A largely helical protein surface offers a binder hydrophobic patches interleaved with charged and polar side chains. The problem is to cover the greasy parts without burying a polar group that has no partner. Here that surface belongs to the enterocin A immunity protein of Enterococcus, and the binder is an 81-residue minibinder that meets it with two helices.

Target: MGNAAEEKVLLLLQGIEENLAKEATATKVYSILKSAIIELSAPKIHGLQFKALLHDLLQKINIEIGLNGLKLDDDSQNKWNELEALYFEGLGSWAKSTTLARVLGSQQ

Starting binder: GDDDDDEDDRRIIRILILIVIILQIINRFLKRLVFEDGAGDNEPIIAALLDLTHRLWTRFRYFAQAVRDRVAARRAARRRR

Here is the predicted structure of the unmutated complex.
């Protein structure tokens, strides 16, 4: 069973994928994103494994933006920003492990 | 001059490529820890390292965009000839 944050990440990625499918010049990035969605959708991929695969995708896209000039449209950029917030704070079992340890350590 | 500016651009691009290689090596190491060796009690540490390296990737993106914009501005100035 996936968690709500993982499901939301996949919905955001699918939205970005749909926007990129309309862009003739984004075929490489579209392929990267499509492959990542398949990996992240696998039934055994949850928690820290999900975060690590998402991290790999984020790396690849940051290279495309920084070195190869990828520009996301406004909708895709908004979705990307929300996805990054989920990466840090909202992903399932790994987010609970990291957040809970920090909260328990500081709040007792 | 123009030659000095072009050489500076080449040095910066080489530095960017080196940064990419280093961060890719770090990413491969972290993936191996997650998928092959298991996280065990180290899950919070590995998650924190993933967060840290992603913050480094974001700073790389911002810096690389600034370099690319500067190179594009120089090319636009040359096209006015």
């Amino acid at each position: 069973m996936g968690n709500a944050a993982e499901e939301k990440v996949l919905l955001l990625l699918q939205g970005i994928e749909e926007n990129l499918a309309k862009e003739a010049t984004a075929t490489k990035v579209y392929s990267i994103l499509k492959s990542a969605i398949i990996e992240l959708s696998a039934p055994k991929i949850h928690g820290l494994q999900f975060k690590a695969l998402l991290h790999d995708l984020l790396q690849k896209i940051n290279i495309e933006i920084g070195l190869n000039g990828l520009k996301l449209d406004d909708d895709s950029q908004n979705k990307w920003n929300e996805l990054e917030a989920l990466y840090f704070e909202g992903l399932g079992s790994w987010a609970k492990s990291t957040t809970l340890a920090r909260v328990l350590g500081s709040q007792q | 001059g123009d030659d000095d500016d072009d050489e500076d651009d080449r040095r910066i691009i080489r530095i960017l490529i080196l940064i990419v290689i280093i961060l890719q090596i770090i990413n491969r190491f972290l993936k191996r820890l997650v998928f092959e060796d298991g996280a065990g009690d180290n899950e919070p540490i590995i998650a924190a390292l993933l967060d840290l390296t992603h913050r480094l990737w974001t700073r790389f993106r911002y810096f690389a965009q600034a370099v690319r914009d500067r190179v594009a501005a120089r090319r636009a100035a040359r096209r006015r000839r």

All structures and outcomes here are computed, not measured. Every swap is in the binder, and each mutant is compared with the working design, the best one so far.

## Mutant 1: N27H and L50Q

N27, on the first helix, hydrogen-bonds to target H55 and D56. L50, on the second, lies against target K51, A52 and H55. With both swapped, predicted affinity decreases sharply, and the model finds no reliable placement for the binder. Disturbing two neighbors of target H55 at once may be too much, but neither swap can be blamed alone.

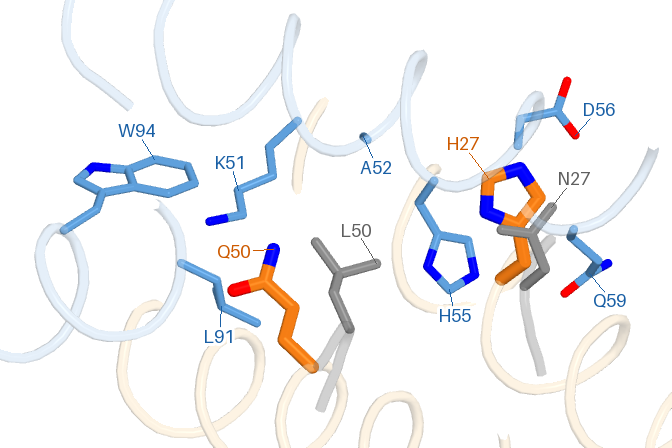
L50Q and N27H near target K51, A52, H55 and D56, with old side chains gray, new ones orange and target residues blue. Each close-up shows one of several predicted models, with close polar atoms joined by dashes; only those that persist from model to model count as bonds in the text.

## Mutant 2: L23Y and E43R

L23 grazes target Q59, and E43, early in the second helix, rests on target L48. This mutant comes out behind in the prediction. The new residues keep much the same contacts, while binder F60 and Q65 lose target L67 and I65. Nothing local explains those distant losses.

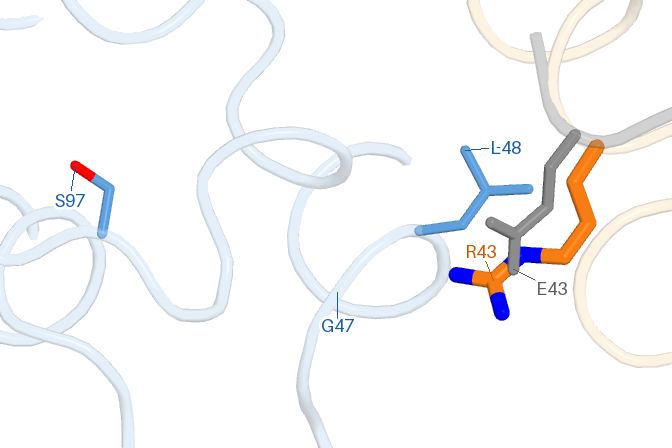
E43R beside target G47, L48 and S97.

## Mutant 3: D51E and H54R

D51 forms a salt bridge with target K51 and touches target F88. H54 meets target L58, Y87 and F88 and hydrogen-bonds to target E84. Predicted affinity decreases steeply. E51 loses both of aspartate's partners, and R54 keeps the aromatic contacts but makes no bond to target E84. Both side chains are longer, and they may overshoot: keeping a charge does not guarantee keeping its salt bridge.

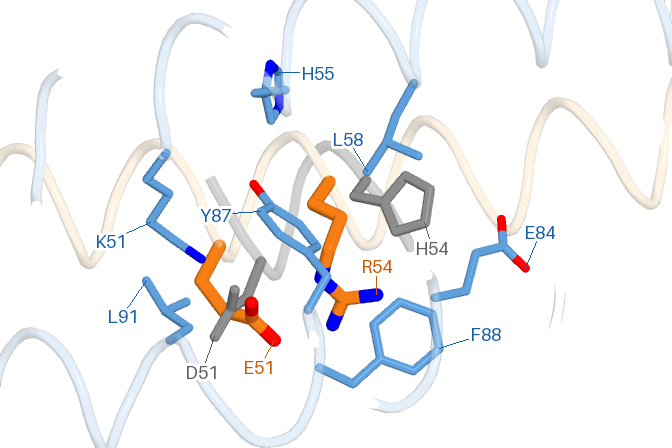
H54R and D51E among target K51, E84, Y87 and F88.

## Mutant 4: L23Y and F35H

L23 has only its light contact with target Q59, whereas F35, on the first helix, covers target I45, Q49 and L53. The prediction puts this pair behind. Y23 gains a backbone hydrogen bond to target Q59, but H35 merely brushes target Q49. A smaller, more polar ring probably suits this hydrophobic patch poorly, although L23Y could share the cost.

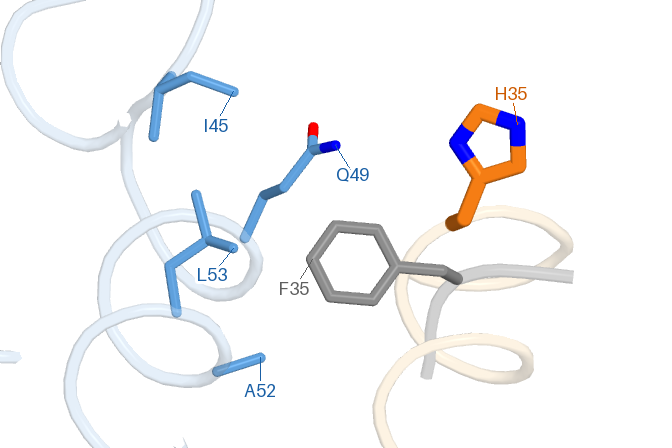
F35H beside target I45, Q49, A52 and L53.

## Mutant 5: F35G and A64L

F35 caps that same patch, while A64, toward the other end of the interface, sits on target G66. The result is a large decrease in predicted affinity, with no trustworthy bound arrangement. Glycine removes the ring entirely, and leucine may crowd the target's backbone. Either could be responsible.

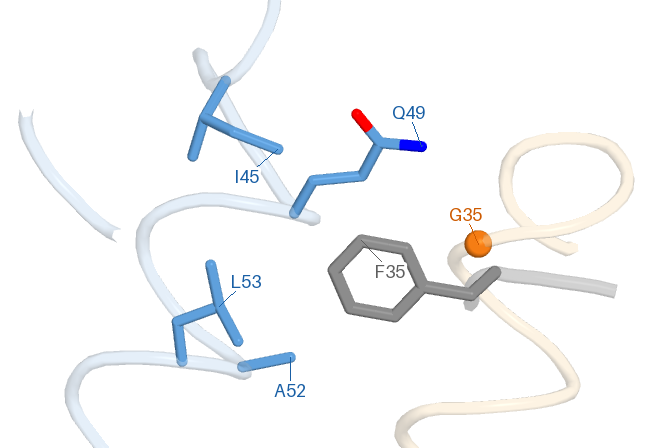
F35G, overlaid on the working design's pose, near target I45, Q49, A52 and L53.

## Mutant 6: A47E and L50I

A47 touches target K51. L50 shares that lysine, and its backbone hydrogen-bonds to target H55 and Y87. The mutant comes out far behind in the prediction. E47 does gain a salt bridge with target K51, but I50 loses the lysine and both hydrogen bonds. Isoleucine branches close to the backbone, which may make it an awkward fit despite being as hydrophobic as leucine.

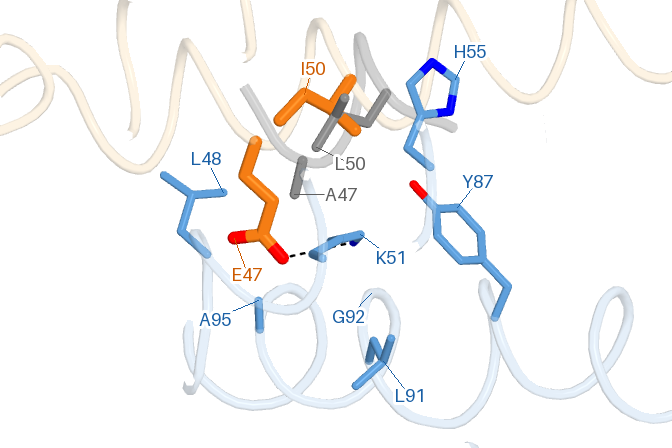
L50I and A47E near target L48, K51, H55 and Y87.

## Mutant 7: L50S and R55V

L50 occupies the surface around target A52, and binder R55 leans on target F88. Here predicted affinity decreases greatly, and the binder shifts position. S50 now touches target L91, V55 has no lasting partner, and binder D51 loses its salt bridge. The two shorter side chains probably leave too little bulk to hold the helix in place.

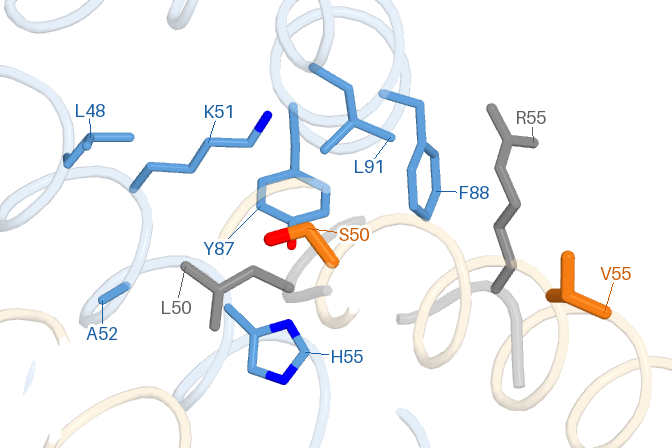
L50S and R55V near target K51, H55, F88 and L91.

## Mutant 8: E43R and F60Y

E43 contacts target L48, and F60, farther along the second helix, contacts target L67. Predicted affinity decreases. Both replacements keep their partners, though binder L16 loses target L67, perhaps displaced by the added hydroxyl. E43R has now appeared in two mutants that fall behind, making it suspect without isolating it.

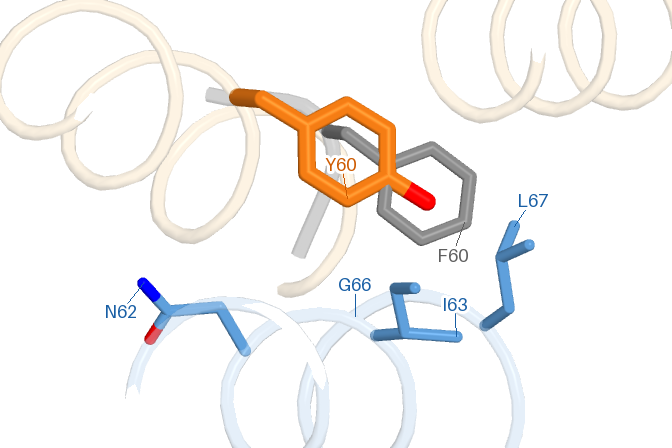
F60Y beside target I63, G66 and L67.

## Mutant 9: L50Y and A64G

L50 nestles against target K51, A52 and H55, and A64 faces target G66. This combination comes out ahead in the prediction and becomes the working design. Y50 keeps all three neighbors and the backbone bond to target Y87. G64 draws back from target G66, which binder F60 now reaches. The ring may cover its site more fully, or glycine may let the helices settle closer, enough to offset two lost contacts: binder F35 with target I45, and binder T53's hydrogen bond to target H55.

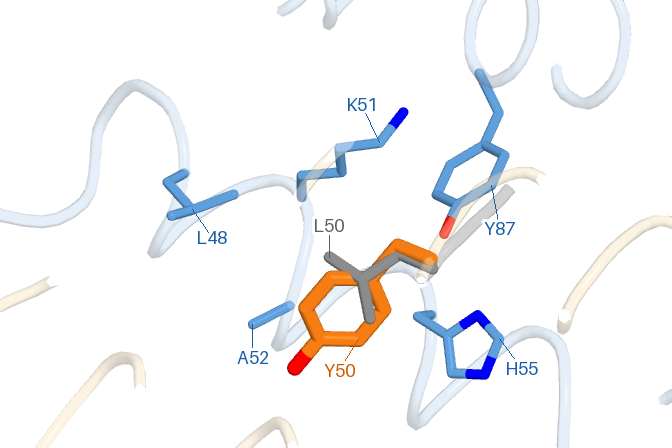
L50Y among target L48, K51, A52, H55 and Y87.

## Mutant 10: L52E and H54G

L52 has no regular partner on the target, while H54 contacts target L58, E84, Y87 and F88. Predicted affinity increases, and both swaps are carried forward. E52 stays clear of the target, and G54 only skims it. Elsewhere, binder N27 gains a hydrogen bond to target Q59, and binder F35 reaches target A52. Despite its contacts, histidine may have been crowding the interface, a reading consistent with the arginine mutant. A contribution from L52E cannot be excluded.

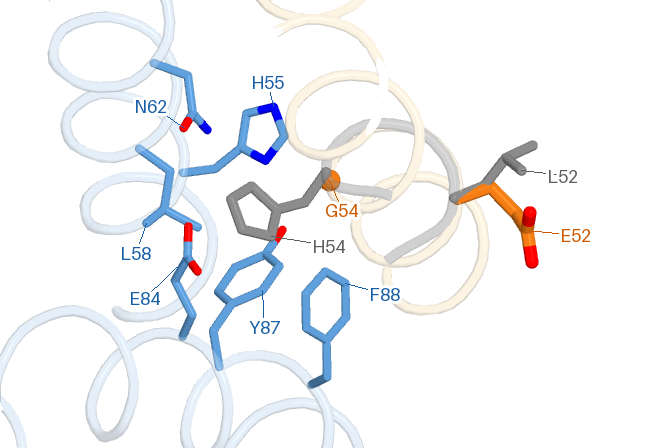
H54G and L52E near target H55, E84, Y87 and F88.

## Mutant 11: T53S and T58I

T53 rests against target H55, and T58 makes only faint contact with target N62, E84 and F88. The prediction places this mutant ahead, so the working design takes both swaps. S53 hydrogen-bonds to target H55, as binder N27 now does again, and I58 settles against target E84 and F88. Serine may orient its hydroxyl more freely, while isoleucine plausibly gives the aromatic ring a better hydrophobic partner.

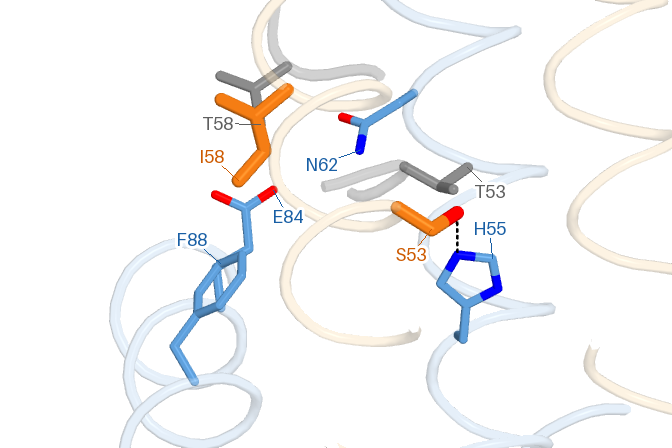
T58I and T53S beside target H55, N62, E84 and F88.

## Mutant 12: L16V and G64V

L16, on the first helix, reaches target L67, and G64 hovers near target G66. With valine at both positions, predicted affinity decreases. V16 hardly reaches its partner. V64 presses on target G66 and L67, while binder V20, N27 and Q65 each lose a contact. Bulk at position 64 may prop the helices apart, which also fits the leucine mutant, though neither was tested alone.

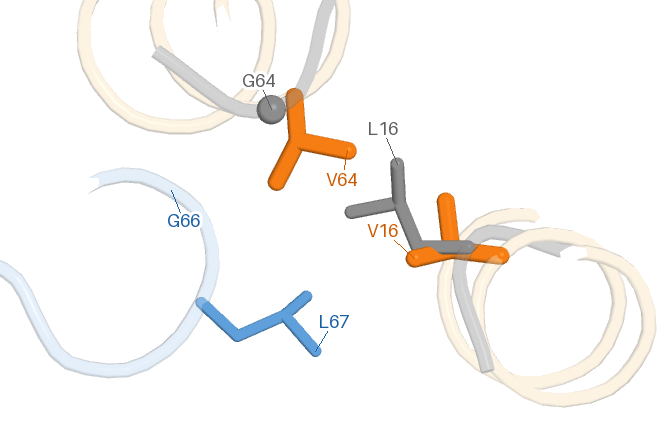
G64V and L16V beside target G66 and L67.

## Mutant 13: D37P and R68Y

D37, on the first helix, makes no consistent target contact. R68, at the edge of the interface, hydrogen-bonds to the backbone of target L67 and touches target G69. Predicted affinity is essentially unchanged, so the working design stands. P37 stays away from the target, and Y68 trades the hydrogen bond for contact with target N68, apparently an even exchange.

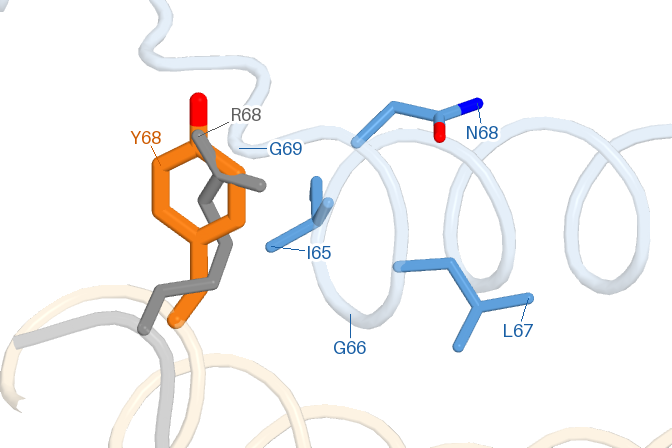
R68Y beside target L67, N68 and G69.

## Mutant 14: Q65R and R68Y

Q65 lies on target I65, near R68 and its bond to the target's backbone. The two designs come out level in the prediction, and neither swap is kept. Y68 spreads over target L67, N68 and G69. R65 hydrogen-bonds to the backbone of target G69 and L70 but approaches the positive target K71, so repulsion may cancel the gain.

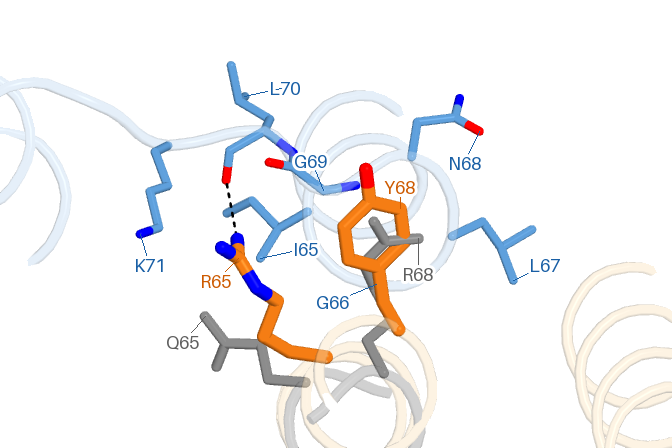
R68Y and Q65R near target I65, G69, L70 and K71.

## Mutant 15: L23M and R68Y

L23 just reaches target Q59, and R68 meets target L67 and G69. Predicted affinity holds steady, and the working design is retained. M23 is as loosely engaged as leucine, and Y68 again adds surface contact in place of a hydrogen bond. Binder D69 gains a salt bridge with target K71, to no evident benefit.

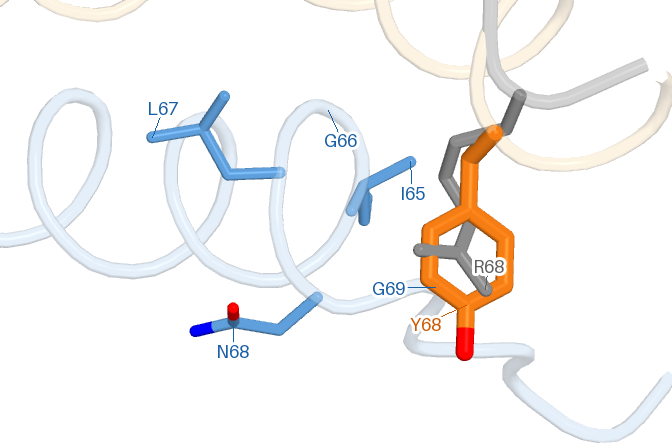
R68Y near target G66, L67, N68 and G69.

## Mutant 16: I45E and R68Y

Binder I45, on the second helix, has no settled partner, while R68 makes its usual contacts with target L67 and G69. The prediction again shows a tie, and the swaps are dropped. E45 remains unengaged, and Y68 touches target N68 and G69. Four ties with different companion swaps suggest that tyrosine and arginine serve about equally at this rim.

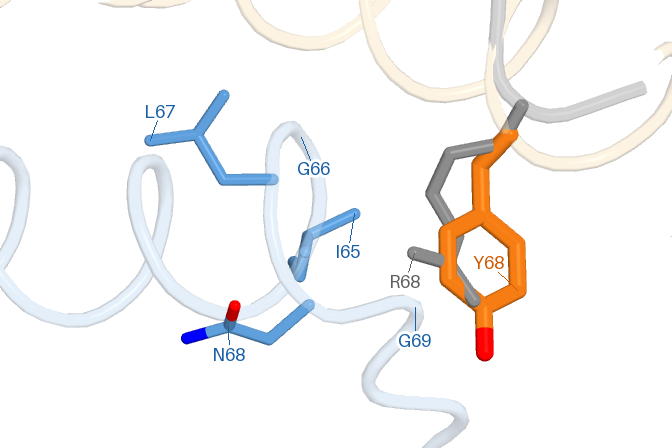
R68Y alongside target I65, L67, N68 and G69.

## What this target wants

The best design is mutant 11, which carries L50Y, L52E, T53S, H54G, T58I and A64G. It comes out far ahead of the start in the prediction, with a confidently modelled interface.

Final binder: GDDDDDEDDRRIIRILILIVIILQIINRFLKRLVFEDGAGDNEPIIAALYDESGRLWIRFRYFGQAVRDRVAARRAARRRR

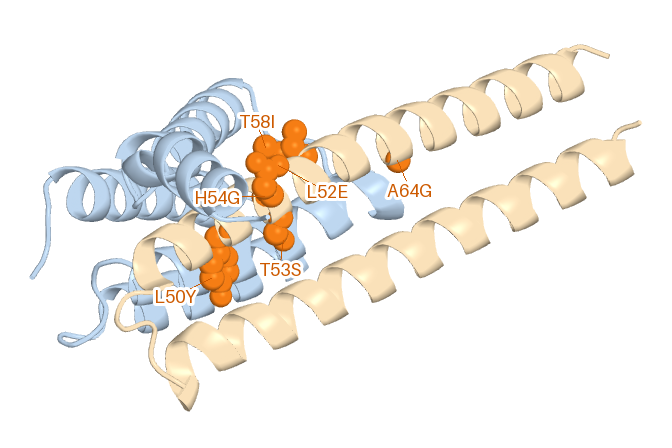
The whole final complex, with the target pale blue, the binder pale orange and side chains that differ from the start as orange spheres.

Because swaps came in pairs, each preference is an inference. The predictions favor a polar center, with binder N27 and S53 hydrogen-bonding to target H55, and salt bridges from binder K31, D51 and R61 to target D56, K51 and E84.

Around that center, they favor hydrophobic cover. Binder Y50 lies over target K51, A52 and H55, binder F35 over target A52 and L53, and binder I58 against target F88. Binder L16, V20 and W57 cover target L67 and I63. Binder positions 54 and 64 do best in the predictions as glycine, probably because a close approach needs room, while position 68 tolerates arginine or tyrosine.

On the binder, the predictions argue against small, polar aliphatic or beta-branched replacements at 50 (serine, glutamine and isoleucine), losing the phenylalanine at 35, lengthening the aspartate at 51, and adding bulk at 54 or 64. Tyrosine at 23 and arginine at 43 also appear only in mutants that fall behind, for reasons the contacts leave unclear.